The target, putative prefoldin subunit 6 from leotiomyceta: MEKTQQINNLSEDYQTIQRDLQSTIQSRQQLESQLQENKEIQREFANLANDANIYKMVGPVLLKQEKSEAVVAVDARVEFINNEIKKVEDKIKELSSKSEAIRVQIPA

The starting binder, a nanobody (VHH): EVQLVESGGGLVQAGGSLGLSCSASGLTLSKRANGWYRQAPGKQREFVARIYSNGLILYADTVKGRFTISRDNAKNTVYLQMNSLKPEDTAVYYCSSREPGKPTYWGQGTLVTVSS

In silico complex, binder last:
């Protein structure tokens, strides 16, 4: 493979990684927004009476939720989102390292 | 520009029904907590119903079993179906939209009058 073709292949790989990195950063921002909303729900529900009128929409049907069940569900959602953020942060580190490794191989 | 526009208010007899809607522009309702509040003359604005971005719904005790909040994400619209209306439900109804760390947006309000 000629030197010029190697450089073109590296440039294409770099561009692909940059697109993936940007998409992954956007995913992290969306997950962080979801996390903050669910944390606010946790704080609000901590102050509710046990007989508060909490419902969940499942398709066209409203299902009554006991406060304790709703709290467990929101807590589980927060834990799930935190784990997803950790996975996305690891992906960002991986893509950033690959991007830098390729960048230093491409002449200016 | 962010705008919340309520509609559907009017005069209705006690025991009747009325549907309110709140259309949003400049923000995406599905990513926020959206609610209905009301204010009767001489009283403080009070909570009616809220739908959260995760789909959970909270109702005030005074409206449980009579009012239903819903959201149509495709139309970027939040609804309040009000059944079994009482004169005590007479108020200006406001739509709200909020997310953590940002200001709450409010609509201009729509008047609901329930005559006995």
């Amino acid at each position: 493979m000629e030197k010029t073709q190697q450089i073109n292949n590296l440039s294409e790989d770099y561009q692909t990684i940059q697109r993936d990195l940007q998409s992954t950063i956007q995913s992290r921002q969306q997950l962080e927004s979801q996390l903050q909303e669910n944390k606010e729900i946790q704080r609000e529900f901590a102050n509710l009476a046990n007989d508060a009128n909490i419902y969940k929409m499942v398709g066209p049907v409203l299902l009554k939720q006991e406060k304790s069940e709703a709290v467990v569900a929101v807590d589980a959602r927060v834990e799930f989102i935190n784990n997803e953020i950790k996975k996305v942060e690891d992906k960002i580190k991986e893509l950033s390292s690959k991007s830098e490794a390729i960048r230093v191989q491409i002449p200016a | 520009e962010v705008q919340l526009v309520e509609s559907g208010g009017g005069l209705v007899q006690a025991g009747g029904s009325l549907g309110l809607s709140c259309s949003a522009s400049g923000l995406t309702l599905s990513k926020r907590a959206n609610g209905w509040y009301r204010q009767a003359p001489g009283k403080q604005r009070e909570f009616v119903a809220r739908i959260y971005s995760n789909g959970l719904i909270l109702y005030a005790d005074t409206v449980k079993g009579r009012f239903t909040i819903s959201r149509d994400n495709a139309k970027n619209t939040v609804y309040l179906q009000m059944n079994s209306l009482k004169p005590e439900d007479t108020a200006v109804y406001y739509c709200s939209s909020r997310e953590p760390g940002k200001p709450t947006y409010w609509g201009q309000g729509t008047l609901v009058t329930v005559s006995s």

The site combined a helical face of the target, carrying acidic E37, E40 and E44 and hydrophobic I41 and F45, with a neighbouring strand, I54 to M57. The nanobody met it mainly through CDR2. Numbering is sequential along each chain, with no antibody scheme. Nothing was measured: all structures and binding effects were computational predictions. Each mutant was compared with the template, the best design up to that point.

The first mutant combined G55→L and R98→W. Binder G55 had only grazed the target strand, while R98 formed salt bridges with target E40 and E44. The pair was predicted to underperform the template. L55 made a backbone hydrogen bond with target M57, but W98 merely rested against target E40. Giving up a positive charge beside two carboxylates was a likely cost.

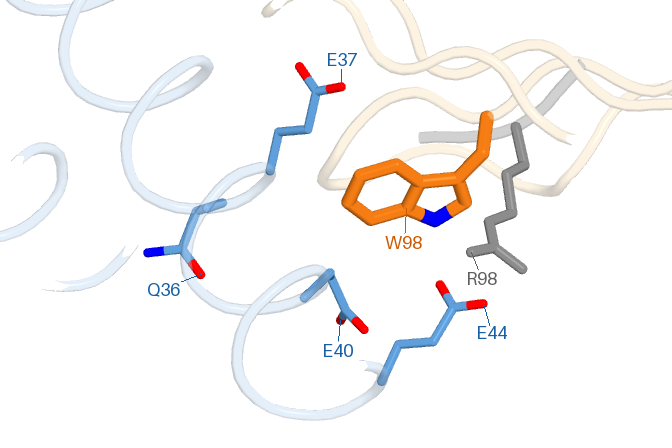
R98→W near target Q36, E37, E40 and E44, with the old side chain gray, the new one orange and target residues blue. These views use one predicted model apiece and draw its polar contacts as dashes; some don't hold up in repeat predictions, and the text doesn't count them.

Next came Y52→G and I57→Y. Binder Y52 had lain against target I41, E44 and F45 and hydrogen-bonded to E44; I57 paired its backbone with target Y55. Predicted binding was sharply down, and no reliable complex emerged. Glycine probably left a gap where the ring had been, though either mutation could have contributed.

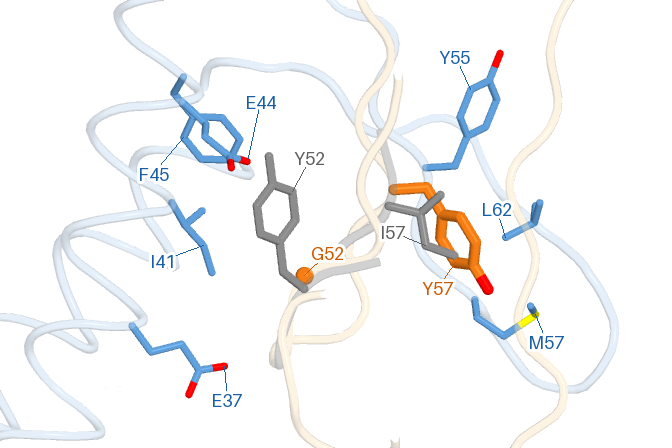
I57→Y and Y52→G near target I41, E44, F45 and Y55.

G55→L was then paired with I57→F, at two binder positions along the target strand. Computed binding was about unchanged, and the template stayed. L55 again bonded to the backbone of target M57, while F57 kept the pairing with target Y55 and reached M57 and L62. Extra contacts did not guarantee a gain.

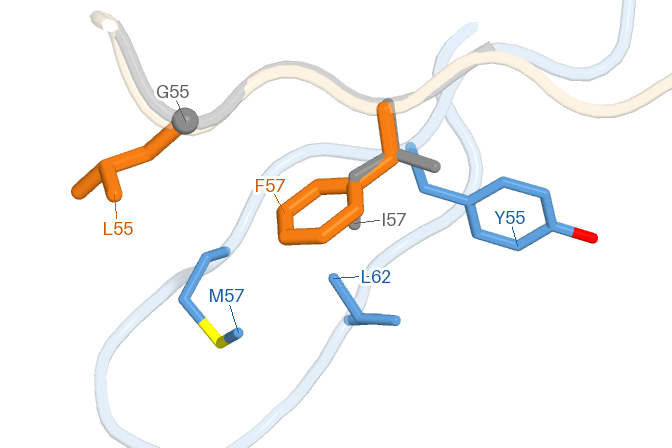
I57→F and G55→L near target Y55, M57 and L62.

S53→A and I57→L altered a serine that hardly met target E37 and the isoleucine lying on target Y55. This mutant was predicted to outperform the template and replaced it. A53 packed against target E37, while L57 reproduced the isoleucine's contacts. A snugger fit at E37 may have helped, but neither mutation was tested alone.

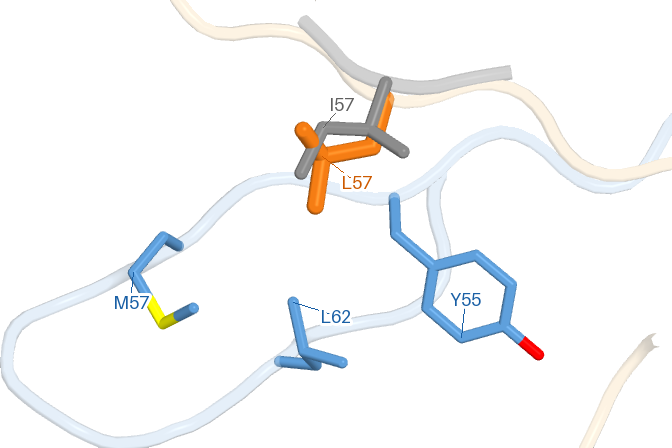
I57→L near target Y55, M57 and L62.

Y52→F removed the hydroxyl that bonded to target E44, and L58→T shortened a side chain resting on target L48. The prediction was much weaker binding, with no dependable placement on the target. Trimming two neighbouring contacts at once may have been too much.

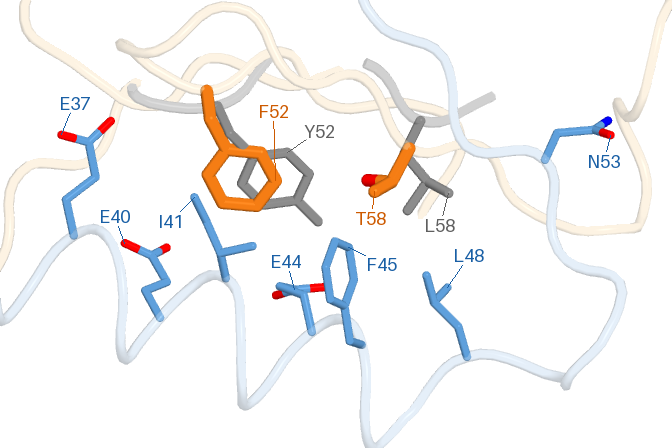
Y52→F and L58→T near target I41, E44, F45 and L48.

The next set was K31→N, N54→D, L57→F and R98→S. In the template, K31 brushed target E37, N54 touched I41, L57 paired with Y55, and R98 formed a salt bridge with E44. Modelled binding fell steeply, and the complex became uncertain. Removing two positive charges and adding a negative one probably suited this acidic face poorly.

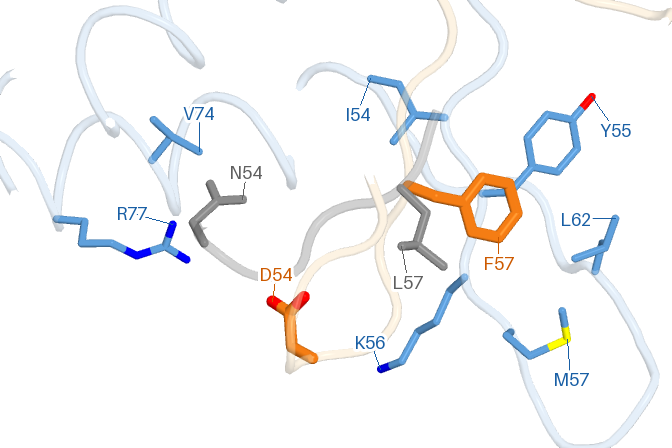
L57→F and N54→D near target Y55, K56, M57 and L62.

R32→G, A53→E, L57→S and L58→K came together. Binder R32 had skimmed target E37, A53 packed against it, and the leucines covered target Y55 and L48. This mutant was predicted to fall far below the template and had no convincing binding geometry. Plausibly, the new glutamate repelled target E37 while the polar replacements gave up hydrophobic packing.

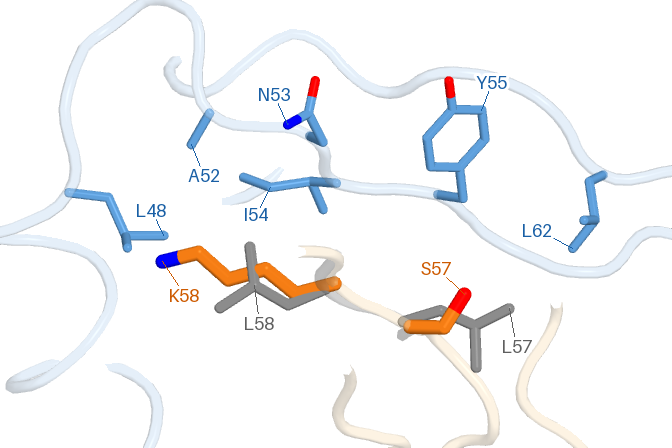
L58→K and L57→S, laid onto the template's pose, near target L48, N53 and Y55.

L56→W, L57→I and L58→T changed three consecutive leucines. The first had touched target F45 and K56, the second Y55 and the third L48. Predicted binding was up, and this became the template. W56 reached target I41, F45, I54, K56, Q65, A70, A73 and V74. I57 kept the strand pairing, and T58 packed on target E44 and F45, hydrogen-bonding to E44. Filling a largely hydrophobic pocket with the indole was the likeliest benefit, though it was not isolated. L58→T had also appeared beside Y52→F, so its effect had to be read in context.

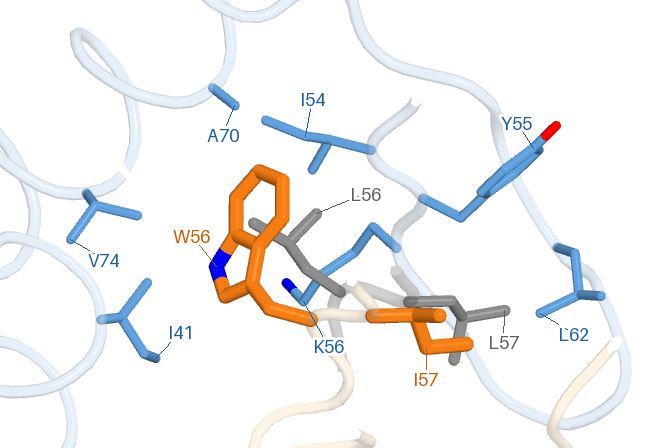
L56→W and L57→I near target I41, I54, Y55, K56, A70 and V74.

R32→K, N54→Q, G55→I and W56→M followed. Binder R32 had little contact with target E37, N54 hydrogen-bonded to target E37 and N38, G55 bonded to the backbone of target M57, and W56 occupied the pocket. Computed binding was greatly reduced, leaving no trustworthy complex. Methionine may have underfilled the pocket, while larger residues at 54 and 55 may have crowded the loop.

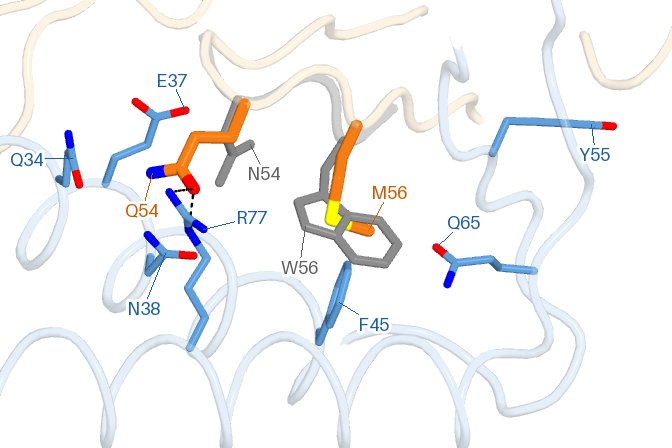
W56→M and N54→Q near target E37, N38, F45 and Q65.

The next mutant carried A53→S, N54→T and T58→I. Binder A53 and N54 had both hydrogen-bonded to target E37, N54 also to N38, and T58 to E44. It was predicted to underperform the template. S53 added a bond to target E37, but T54 traded its predecessor's bonds for contacts with target I41 and K56. I58 kept the packing without the bond to target E44. The lost polar contacts may have outweighed the new ones.

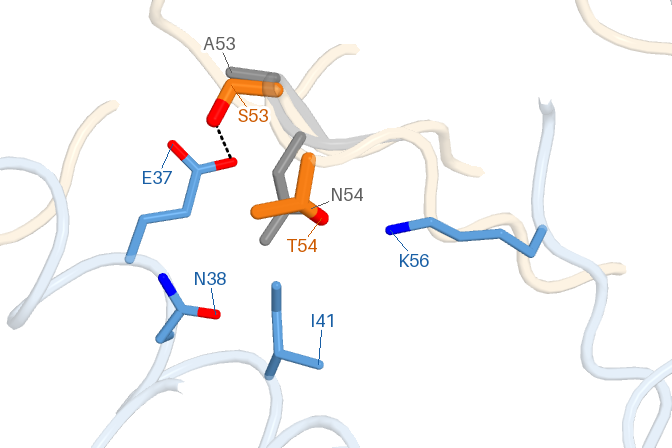
N54→T and A53→S near target E37, N38, I41 and K56.

Y52→W, N54→S, T58→N and T104→A were tried together. Binder Y52 had contacted target E37, I41 and E44, N54 bonded to E37 and N38, and T58 met E44 and F45; T104 had no stable partner. Predicted binding rose, making this the new template. W52 lacked the tyrosine's hydrogen bond to target E44 but extended its packing to E40. S54 bonded to target E37 and, through its backbone, K56. N58 kept the bond to target E44 and reached L48, while A104 stayed out of contact. Broader coverage of the helix probably helped, though no single mutation could be credited.

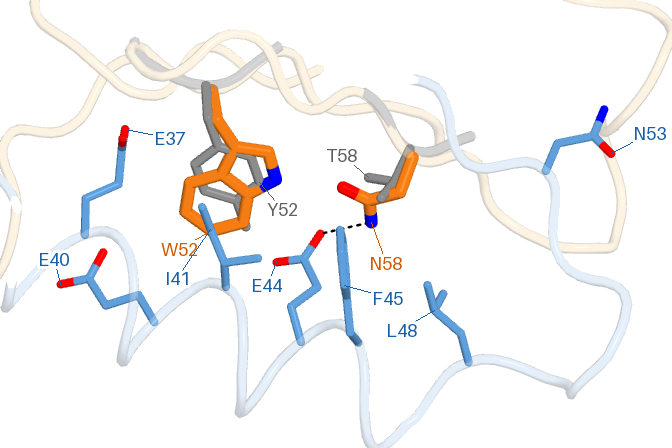
Y52→W and T58→N near target E37, E40, I41, E44, F45 and L48.

Then came W52→E, G55→D, Y59→G and P100→A. The old residues had contacted, respectively, the target helix from E37 to E44, the backbone of M57, N53 and Y55, and Q36 and E37. Modelled binding dropped heavily, and the nanobody could not be placed with confidence. Losing two aromatic rings while bringing carboxylates toward an acidic surface was a likely cause.

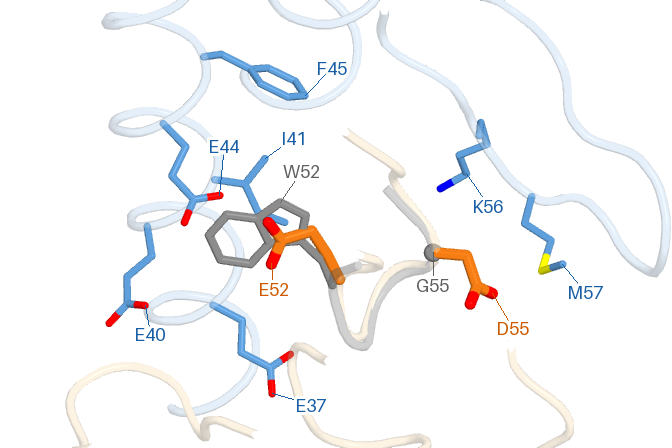
W52→E and G55→D near target E37, E40, I41, E44 and M57.

R50→I and Y59→M replaced an arginine salt-bridged to target E44 and a tyrosine that paired with the backbone of target N53 and packed on N53 and Y55. The mutant was predicted to trail the template by a wide margin. Neither new residue held a lasting contact, and binder W52, S54 and N58 each lost an interaction. The original pair had probably helped to seat the whole loop.

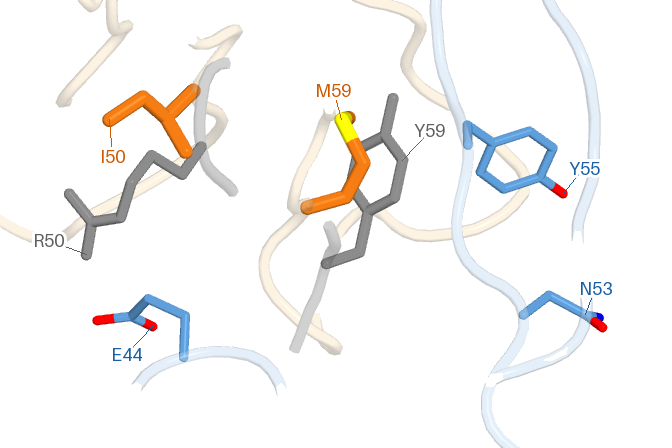
Y59→M and R50→I near target E44, N53 and Y55.

A33→P, S54→G and I57→M affected an alanine scarcely reaching target E37, a serine bonded to E37 and K56, and the isoleucine on Y55. Predicted binding was far down. P33 touched target E40, and G54 kept only the bond to target K56. M57 of the binder retained its backbone pairing but packed on target M57 and L62 instead of Y55. Binder W52 lost target E37 and E40 and gained F45, suggesting that the loop had shifted unfavorably.

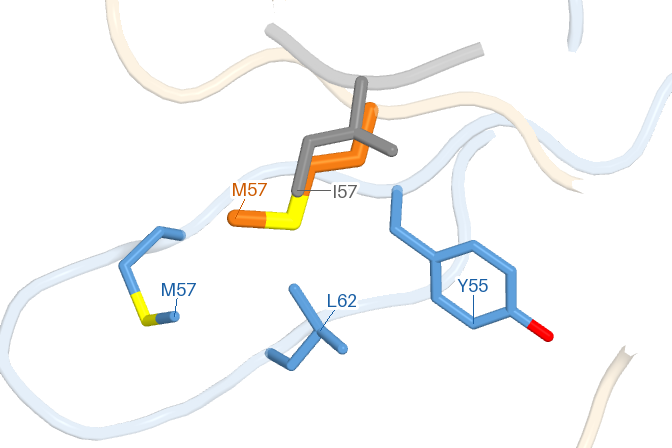
I57→M near target Y55, M57 and L62.

Another set comprised S54→V, I57→Y, R98→S and G101→D. Binder S54 had bonded to target E37 and K56, I57 lay on Y55, and R98 and the G101 backbone both engaged E40. Computed binding was much reduced. V54 offered only packing, on target E37 and I41; Y57 leaned toward target M57 and L62; and S98 made no steady contact. D101 formed a salt bridge with target R43, which apparently could not offset the polar contacts lost at E37 and E40.

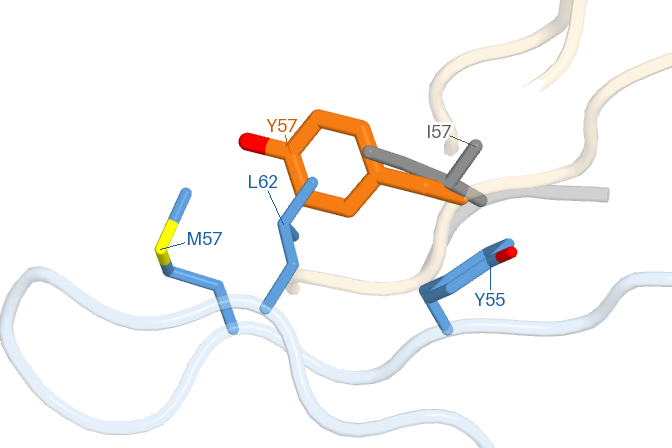
I57→Y near target Y55, M57 and L62.

I57→Y was also combined with Y59→S. Both old residues had paired their backbones with the target, at Y55 and N53 respectively, and both packed on Y55. This mutant was predicted to underperform the template greatly. Y57 kept its pairing and added target L62, but S59 barely reached target N53, and binder S54 lost its side-chain bond to target E37. Removing the ring at 59 probably loosened this end of the interface, although Y57 may have shared the blame.

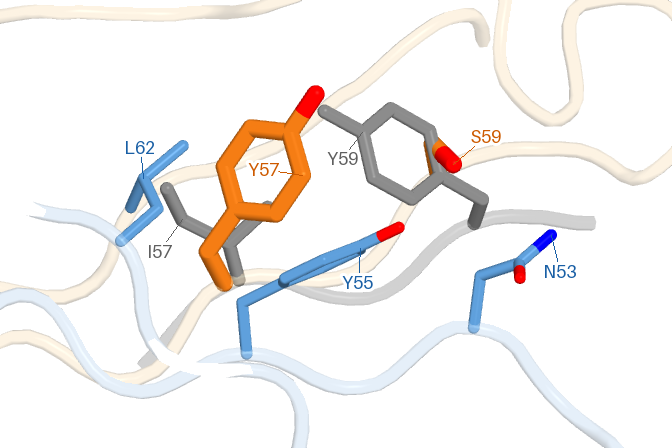
I57→Y and Y59→S near target N53, Y55 and L62.

The best design was the template completed by Y52→W, N54→S, T58→N and T104→A, which also retained S53→A and L56→W. Its interface was modelled with confidence, and it was predicted to bind far better than the start.

Its sequence: EVQLVESGGGLVQAGGSLGLSCSASGLTLSKRANGWYRQAPGKQREFVARIWASGWINYADTVKGRFTISRDNAKNTVYLQMNSLKPEDTAVYYCSSREPGKPAYWGQGTLVTVSS

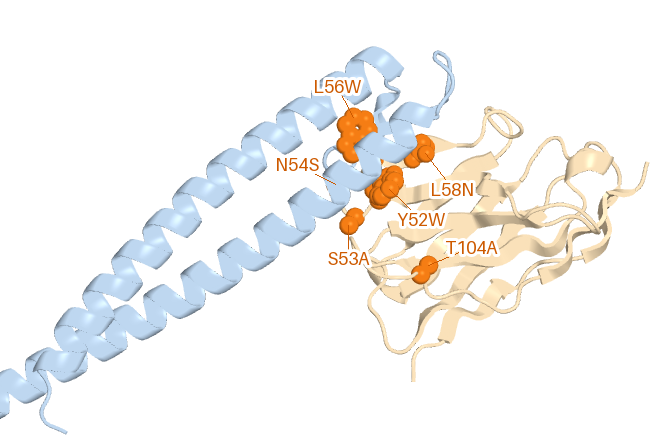
The final complex, target pale blue and binder pale orange, with side chains that differ from the start as orange spheres.

Because mutations always came in groups, the lessons for individual positions remained inferences. The predictions favored a CDR2 that paired its backbone with target N53, Y55 and M57 and supplied large aromatic side chains: W56 in the pocket around target I41, F45, A70 and V74, W52 across the target helix, and Y59 against target N53 and Y55. Binder position 57 suited isoleucine or leucine; phenylalanine was tolerated in one pairing but brought no evident gain.

The target's acidic face favored arginine at binder positions 50 and 98, opposite E44 and E40, and compact hydrogen-bonding side chains at 54 and 58, opposite E37 and E44. The predictions argued against bringing carboxylates toward that face, removing those arginines, or shrinking the aromatic residues at 52, 56 and 59.